# A nanobody against ribosomal protein uS19

The surface this nanobody covers is a patchwork of helices, loops and strands, rich in charged side chains and exposed backbone. It belongs to uS19, a small ribosomal subunit protein from Methanobrevibacter smithii.

Target sequence: MARKIFKYKGYTLEELQDMSLEEVMELFPARQRRSLKRGFLPRQQIVLDKMRKLNKEGSKDGRPVVIRTHCRDMIVLPEMVGTTFGIYNGQNFVEVTIEPEMIGCYFGEFAPTRQKVQHGDPGMGATRSSMFVPLK

Starting nanobody: QVQLQESGGGLVQAGGSLRLSCAASGYDFGALYMAWYRQAPGKEREFVAAIPNQYYSNYADSVKGRFTISRDNAKNTVYLQMNSLKPEDTAVYYCAAWIAIDGRFREYWGQGTQVTVSS

Folding the sequences together gives this model.
Amino acid sequence: MARKIFKYKGYTLEELQDMSLEEVMELFPARQRRSLKRGFLPRQQIVLDKMRKLNKEGSKDGRPVVIRTHCRDMIVLPEMVGTTFGIYNGQNFVEVTIEPEMIGCYFGEFAPTRQKVQHGDPGMGATRSSMFVPLK
Amino acid sequence: QVQLQESGGGLVQAGGSLRLSCAASGYDFGALYMAWYRQAPGKEREFVAAIPNQYYSNYADSVKGRFTISRDNAKNTVYLQMNSLKPEDTAVYYCAAWIAIDGRFREYWGQGTQVTVSS
Repeated sequence: MARKIFKYKGYTLEELQDMSLEEVMELFPARQRRSLKRGFLPRQQIVLDKMRKLNKEGSKDGRPVVIRTHCRDMIVLPEMVGTTFGIYNGQNFVEVTIEPEMIGCYFGEFAPTRQKVQHGDPGMGATRSSMFVPLK
Repeated sequence: QVQLQESGGGLVQAGGSLRLSCAASGYDFGALYMAWYRQAPGKEREFVAAIPNQYYSNYADSVKGRFTISRDNAKNTVYLQMNSLKPEDTAVYYCAAWIAIDGRFREYWGQGTQVTVSS
């Protein structure tokens, strides 16, 4: 992963980030695309607005603010890369920093409901369903 | 572990410019939340500038308009371009990074680089 150049359907991260939401959503799987065309639910819009405000304005001490959310159905956008969310899994908020390889996935994929990880547990490798090898 | 190495510090006259670099290793740089802090003798460490990702940057009021933070993901490096330097900018400058690894939010710090601005 560290040696690979990230591409999503032939686009670099920088190229995705220059696209409008409308353009980016056309690259996503049909379920995500249809969801995005309907617009964000109010609870999802709150998460997005908070992220945008914090990243633009910063915090008083300059430290990143972990954005806690129950919105497991939020779709990862290119704009979110580098932001850390606390994603609820039924008991706890799992702190997840958005990486480029997560674009187009649902938040819930990164905060599985199973609490204990065993050797060979799919949860250890379930951050992506693709052939990519995660570095973490 | 993330490792951070600052460079580019030195002595410069007031009104001058200096560019600091911070090379990061040990993790995917593109996901790192990067920032610069500084600590003058006898003072608490203070925030200077942050670059959460390539879309956003933000600054302490004392450096707005004079300092620019940027990143080059291909080189795993963040920069701080410091223009119109003043004696009060004299400090040890620290690079910092944050990322969640295995569900845990982590913070990392460099060793610091000295910037001295003479009158």

All structures and binding effects here are model predictions, not experimental findings. Residues are numbered sequentially along each chain, without an antibody numbering scheme. Each variant edits the working design, meaning the best binder so far, and is compared with it.

## A100->N

The A100->N variant is predicted to bind about as well as the working design and is not kept. In CDR3, A100 hydrogen-bonds through its backbone to target T97. Asparagine instead rests against target T84 and bonds to E95, apparently an even trade.

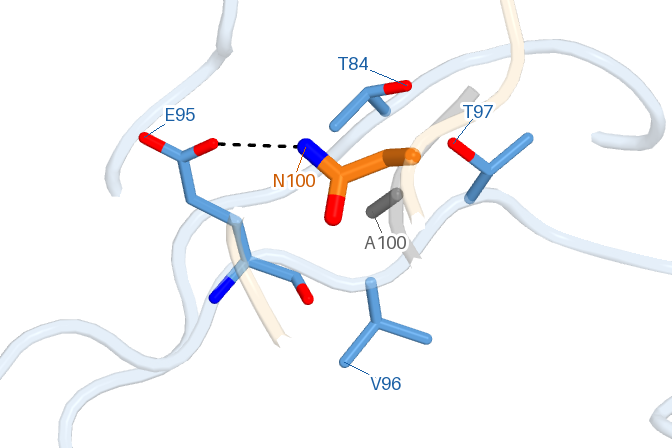
A100->N beside target T84, E95 and T97, with the old side chain gray, the new one orange and target residues blue. Throughout, dashed lines are the polar contacts of just the one model drawn; the discussion ignores those that don't recur across predictions.

## Y33->Q

With Y33->Q, the binder underperforms the working design in the model. This CDR1 tyrosine bonds to the backbone of target G62 and lies against R63 and P64. Glutamine keeps P64 but bonds to target G82 and T84. These bonds seem a poor substitute for a ring covering the loop, and Y33 stays.

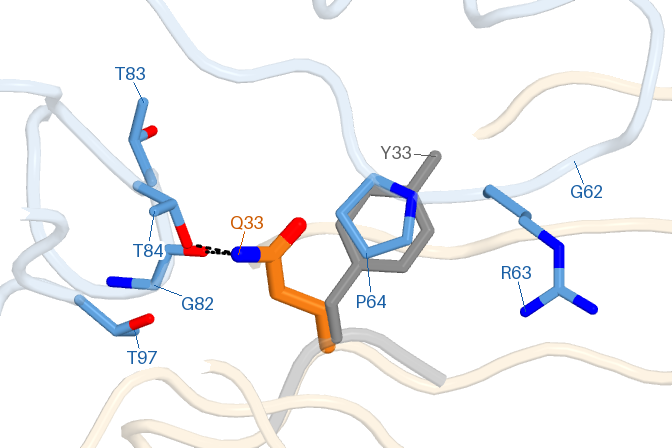
Y33->Q with target G62, R63, P64, G82 and T84.

## P52->T/Y55->L

Predicted affinity falls sharply for P52->T/Y55->L. In CDR2, P52 touches target N55, while Y55 lies against target Q17 and E79 and bonds to the Q17 backbone. Neither replacement holds a contact, and the binder shifts position. The pair is dropped, with the two effects unseparated.

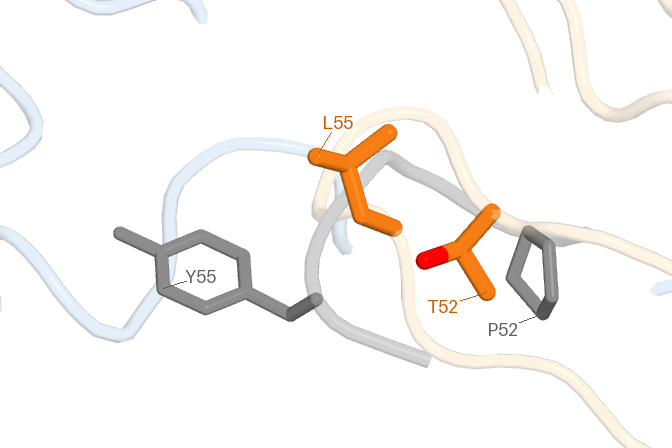
P52->T/Y55->L, with the old binder laid onto the new pose.

## Q54->Y/F105->S

Q54->Y/F105->S is expected to make binding neither tighter nor looser. Tyrosine retains glutamine's contact with target E14, adds Q17 and bonds to D18. Serine gives up the phenyl ring's contacts with target P64, V66 and T84 for hydrogen bonds to E95. Gains and losses may cancel, and neither edit is kept.

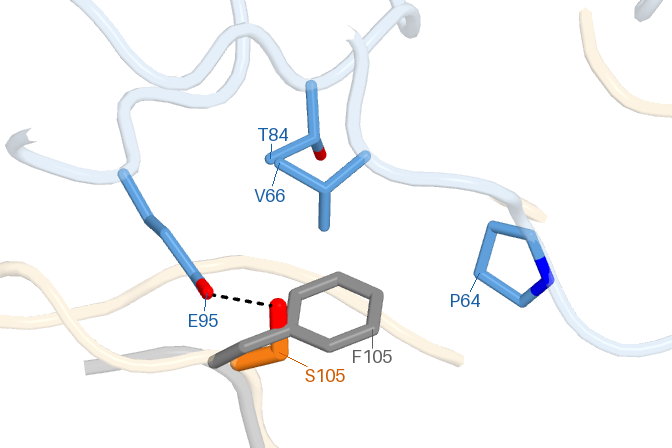
F105->S with target P64, V66, T84 and E95.

## I99->H/A100->Y/E107->W

The I99->H/A100->Y/E107->W variant is predicted to bind far more weakly and is discarded. Binder positions 99 and 100 both let go of target T97, and the new tyrosine meets target R128 in a shifted pose. Tryptophan touches target R63 but cannot reproduce glutamate's salt bridge. Any of these changes could contribute.

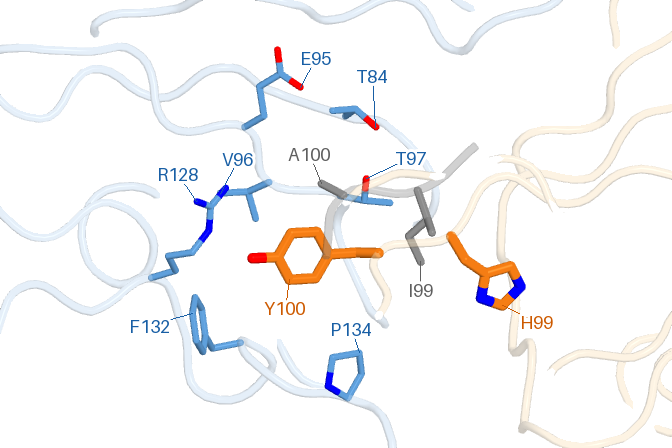
I99->H/A100->Y with target E95, T97 and R128.

## Y55->H/E107->W

As modelled, Y55->H/E107->W falls far short of the working design, which stands. Histidine preserves the bond to the target Q17 backbone and exchanges E79 for D18. Tryptophan lies on target R63 and P64, and the binder moves again. The missing salt bridge, shared with the previous variant, is a plausible cause.

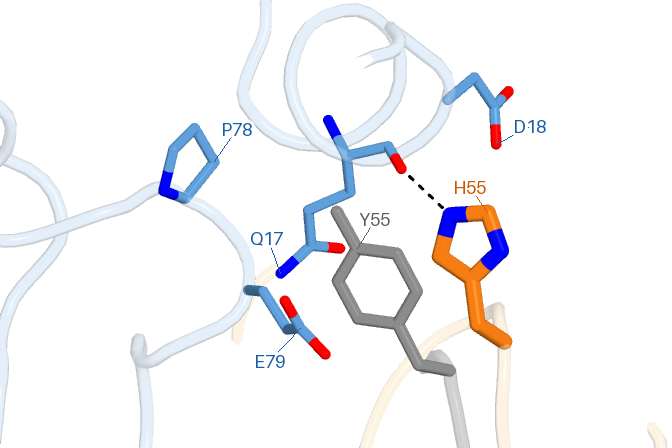
Y55->H with target Q17, D18 and E79.

## I99->Q/G103->H

Computed affinity goes down with I99->Q/G103->H, so both edits are dropped. Histidine hydrogen-bonds to target E95, which glycine only grazes, but glutamine loses isoleucine's contact with target T97. That nonpolar packing may be worth more than the added bonds.

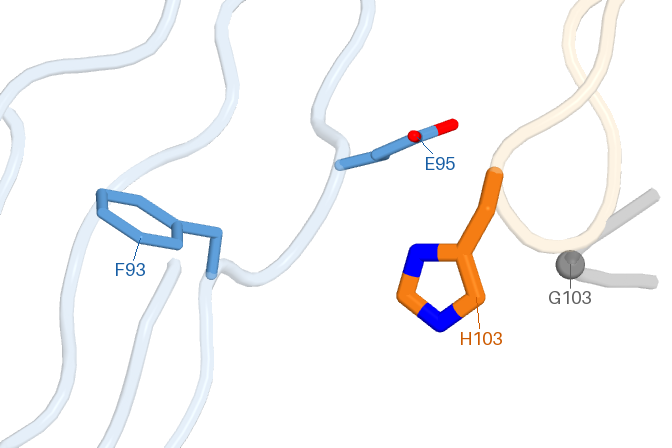
G103->H near target F93 and E95, with the old binder laid onto the new pose.

## Y33->T/G103->K/E107->Q

Y33->T/G103->K/E107->Q is expected to loosen binding greatly and is not kept. Of tyrosine's target partners, threonine retains only P64. Glutamine forfeits the salt bridge to target R63, and lysine merely brushes target E95 and K136. Weakening two holds on the same loop probably accounts for the loss.

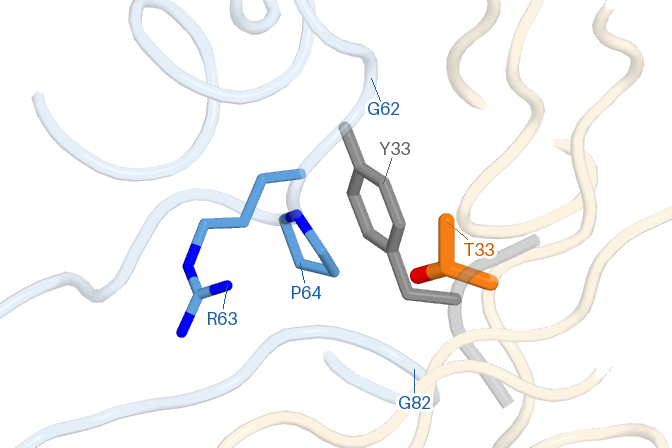
Y33->T with target G62, R63, P64 and G82.

## P52->F/Q54->N/F105->Q

The P52->F/Q54->N/F105->Q variant is predicted to bind more tightly and becomes the working design. Phenylalanine extends proline's contact with target N55 to G82. Asparagine stays against target E14 and adds a bond to Q17. Glutamine replaces aromatic packing with a hydrogen bond to target T84, while its backbone bonds to E95. No single edit can take the credit.

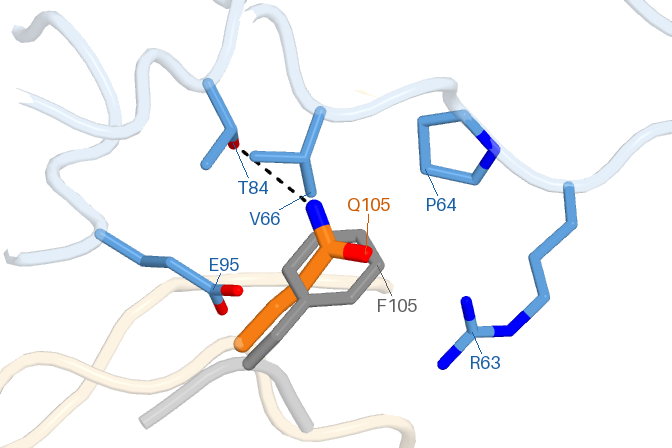
F105->Q with target P64, V66, T84 and E95.

## Y55->L/D102->N

With Y55->L/D102->N, the modelled binder performs like the working design, which is retained. Leucine trades tyrosine's contacts with target Q17 and D18 for E79, and binder position 102 has no stable partner either way. Tolerance of leucine here suggests that P52->T drove the earlier loss, although the surrounding sequence differs.

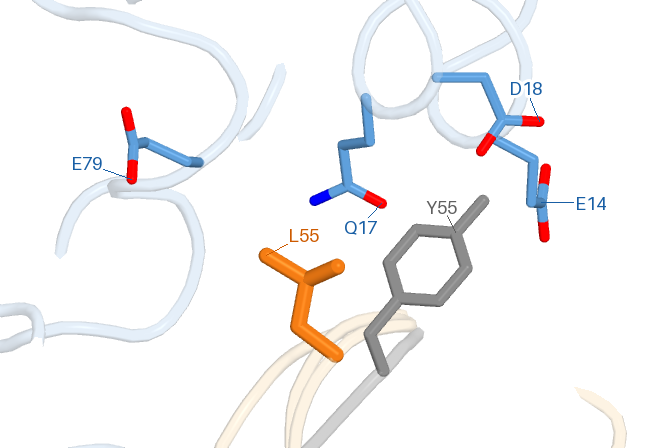
Y55->L with target Q17, D18 and E79.

## Y33->T/F52->R/D102->N

Predicted affinity drops for Y33->T/F52->R/D102->N, and the edits are set aside. Threonine again abandons target G62 and R63. Arginine bonds to the target N55 backbone but leaves G82, while asparagine only skims target S130. The result fits a need for the Y33 ring, without isolating it.

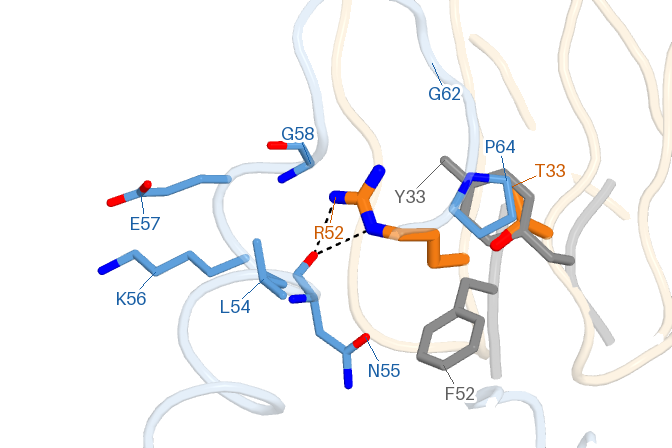
Y33->T/F52->R with target N55, G62 and P64.

## N54->I

N54->I is expected to leave binding about the same and is not adopted. Isoleucine gives up the hydrogen bond to target Q17 and lies across L13, E14 and Q17. Broader packing on this helix appears to compensate.

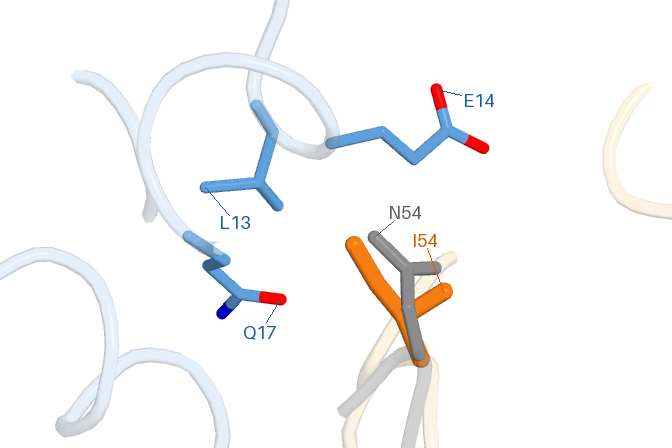
N54->I with target L13, E14 and Q17.

## N54->R/I99->V

The N54->R/I99->V variant is predicted to bind slightly more weakly and is not kept. Arginine replaces the bond to target Q17 with one to the E14 backbone and a salt bridge to D18. Valine, like isoleucine, touches target T97. Elsewhere, binder Y37 loses target G62, and binder D28 approaches the like-charged target E99. The edited residues' own contacts do not explain the decline.

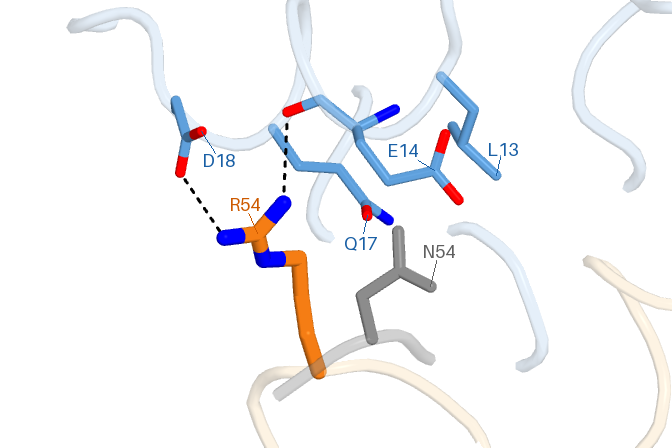
N54->R with target L13, E14, Q17 and D18.

## F52->I

With F52->I, the binder slightly outperforms the working design in the model and replaces it. Both side chains contact target N55 and G82. The smaller, branched one may fit more comfortably, though the contacts give no clear reason.

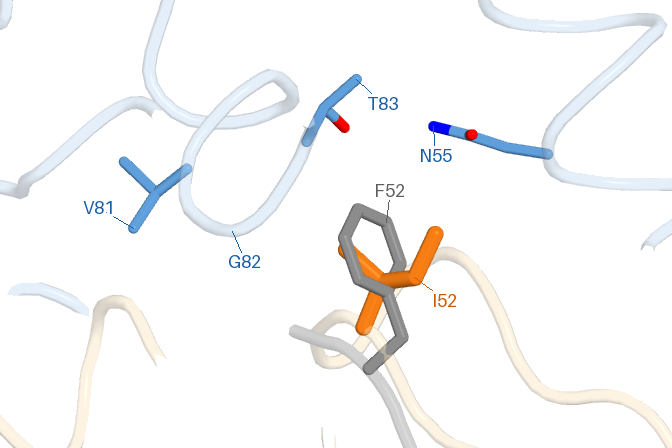
F52->I with target N55, V81, G82 and T83.

## Y55->T

Computed affinity is essentially flat for Y55->T, so tyrosine stays. Threonine scarcely reaches target Q17 and E79 and loses the bond to the Q17 backbone. Tyrosine's contacts may contribute little, or new ones from binder N53 and N54 may offset their loss.

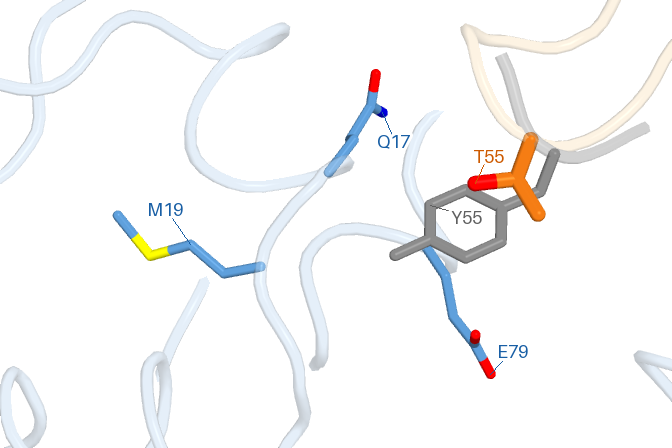
Y55->T with target Q17, M19 and E79.

## D28->N/Q105->L

D28->N/Q105->L is expected to tighten binding, and both edits are carried forward. In CDR1, D28 sits near the negative charges of target E99 and E101, whereas neutral asparagine hydrogen-bonds to both. Binder Q105 has only glancing contacts in the working design; leucine settles against target T84 and bonds through its backbone to E95. Binder G103 also gains a bond to the E95 backbone. Relief of repulsion and a better seated CDR3 could both help.

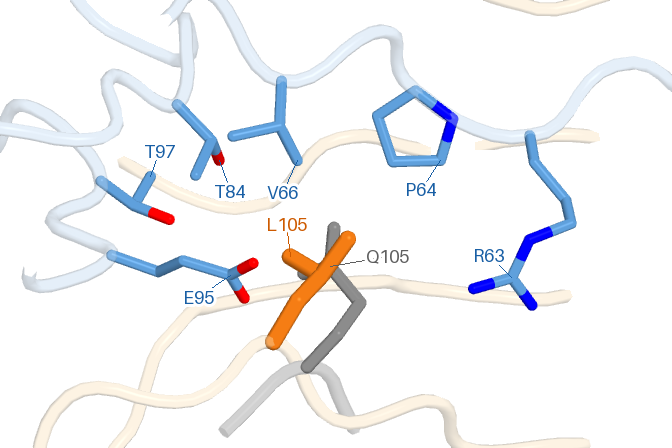
Q105->L with target P64, V66, T84 and E95.

## N54->R

The N54->R variant is predicted to bind more tightly and is adopted. Asparagine by now hardly reaches target E14. Arginine bonds to that residue's backbone, lies along Q17 and forms a salt bridge with D18, so a long cation seems to suit this acidic helix. Its earlier showing may reflect I99->V or the different sequence around it.

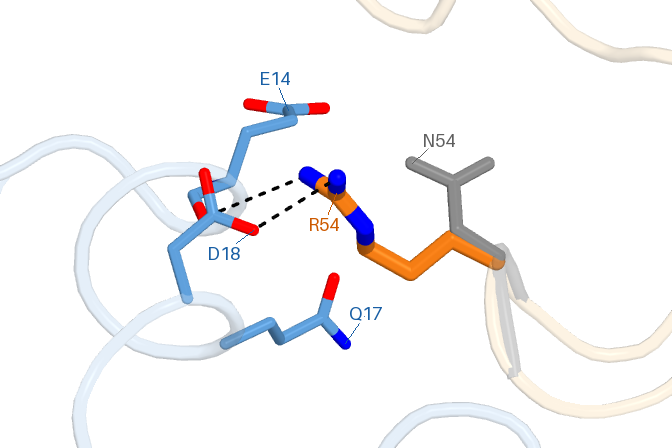
N54->R with target E14, Q17 and D18.

## The design with D28->N/P52->I/Q54->R/F105->L

The best design overall carries these four net edits and is predicted to bind far better than the start, with a confidently modelled interface.

Final sequence: QVQLQESGGGLVQAGGSLRLSCAASGYNFGALYMAWYRQAPGKEREFVAAIINRYYSNYADSVKGRFTISRDNAKNTVYLQMNSLKPEDTAVYYCAAWIAIDGRLREYWGQGTQVTVSS

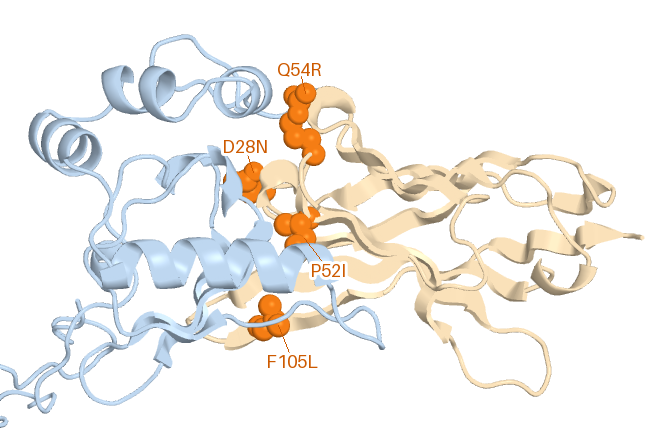
The final complex, with the target pale blue, the binder pale orange and side chains that differ from the start as orange spheres.

## What this target wants

The predictions favor a firm hold on the target loop from D61 to P64, with binder Y33 covering it and binder E107 pairing with target R63. Binder Y37, F47 and W98 also contact this loop, but their importance is untested.

Around that core, the favored binder has arginine at 54 facing target D18, a hydrophobic residue at 52, preferably isoleucine, and isoleucine at 99 against target T97. Neutral asparagine at 28 and leucine at 105 are favored as a pair. Binder position 55 is more permissive, accepting leucine or threonine in some settings.

The models argue against replacing Y33 with a smaller polar residue. They also disfavor removing the charge at 107, replacing I99 or making position 52 polar, although those lessons rest on combined edits. Extra hydrogen bonds do not reliably improve predicted binding when they cost existing packing.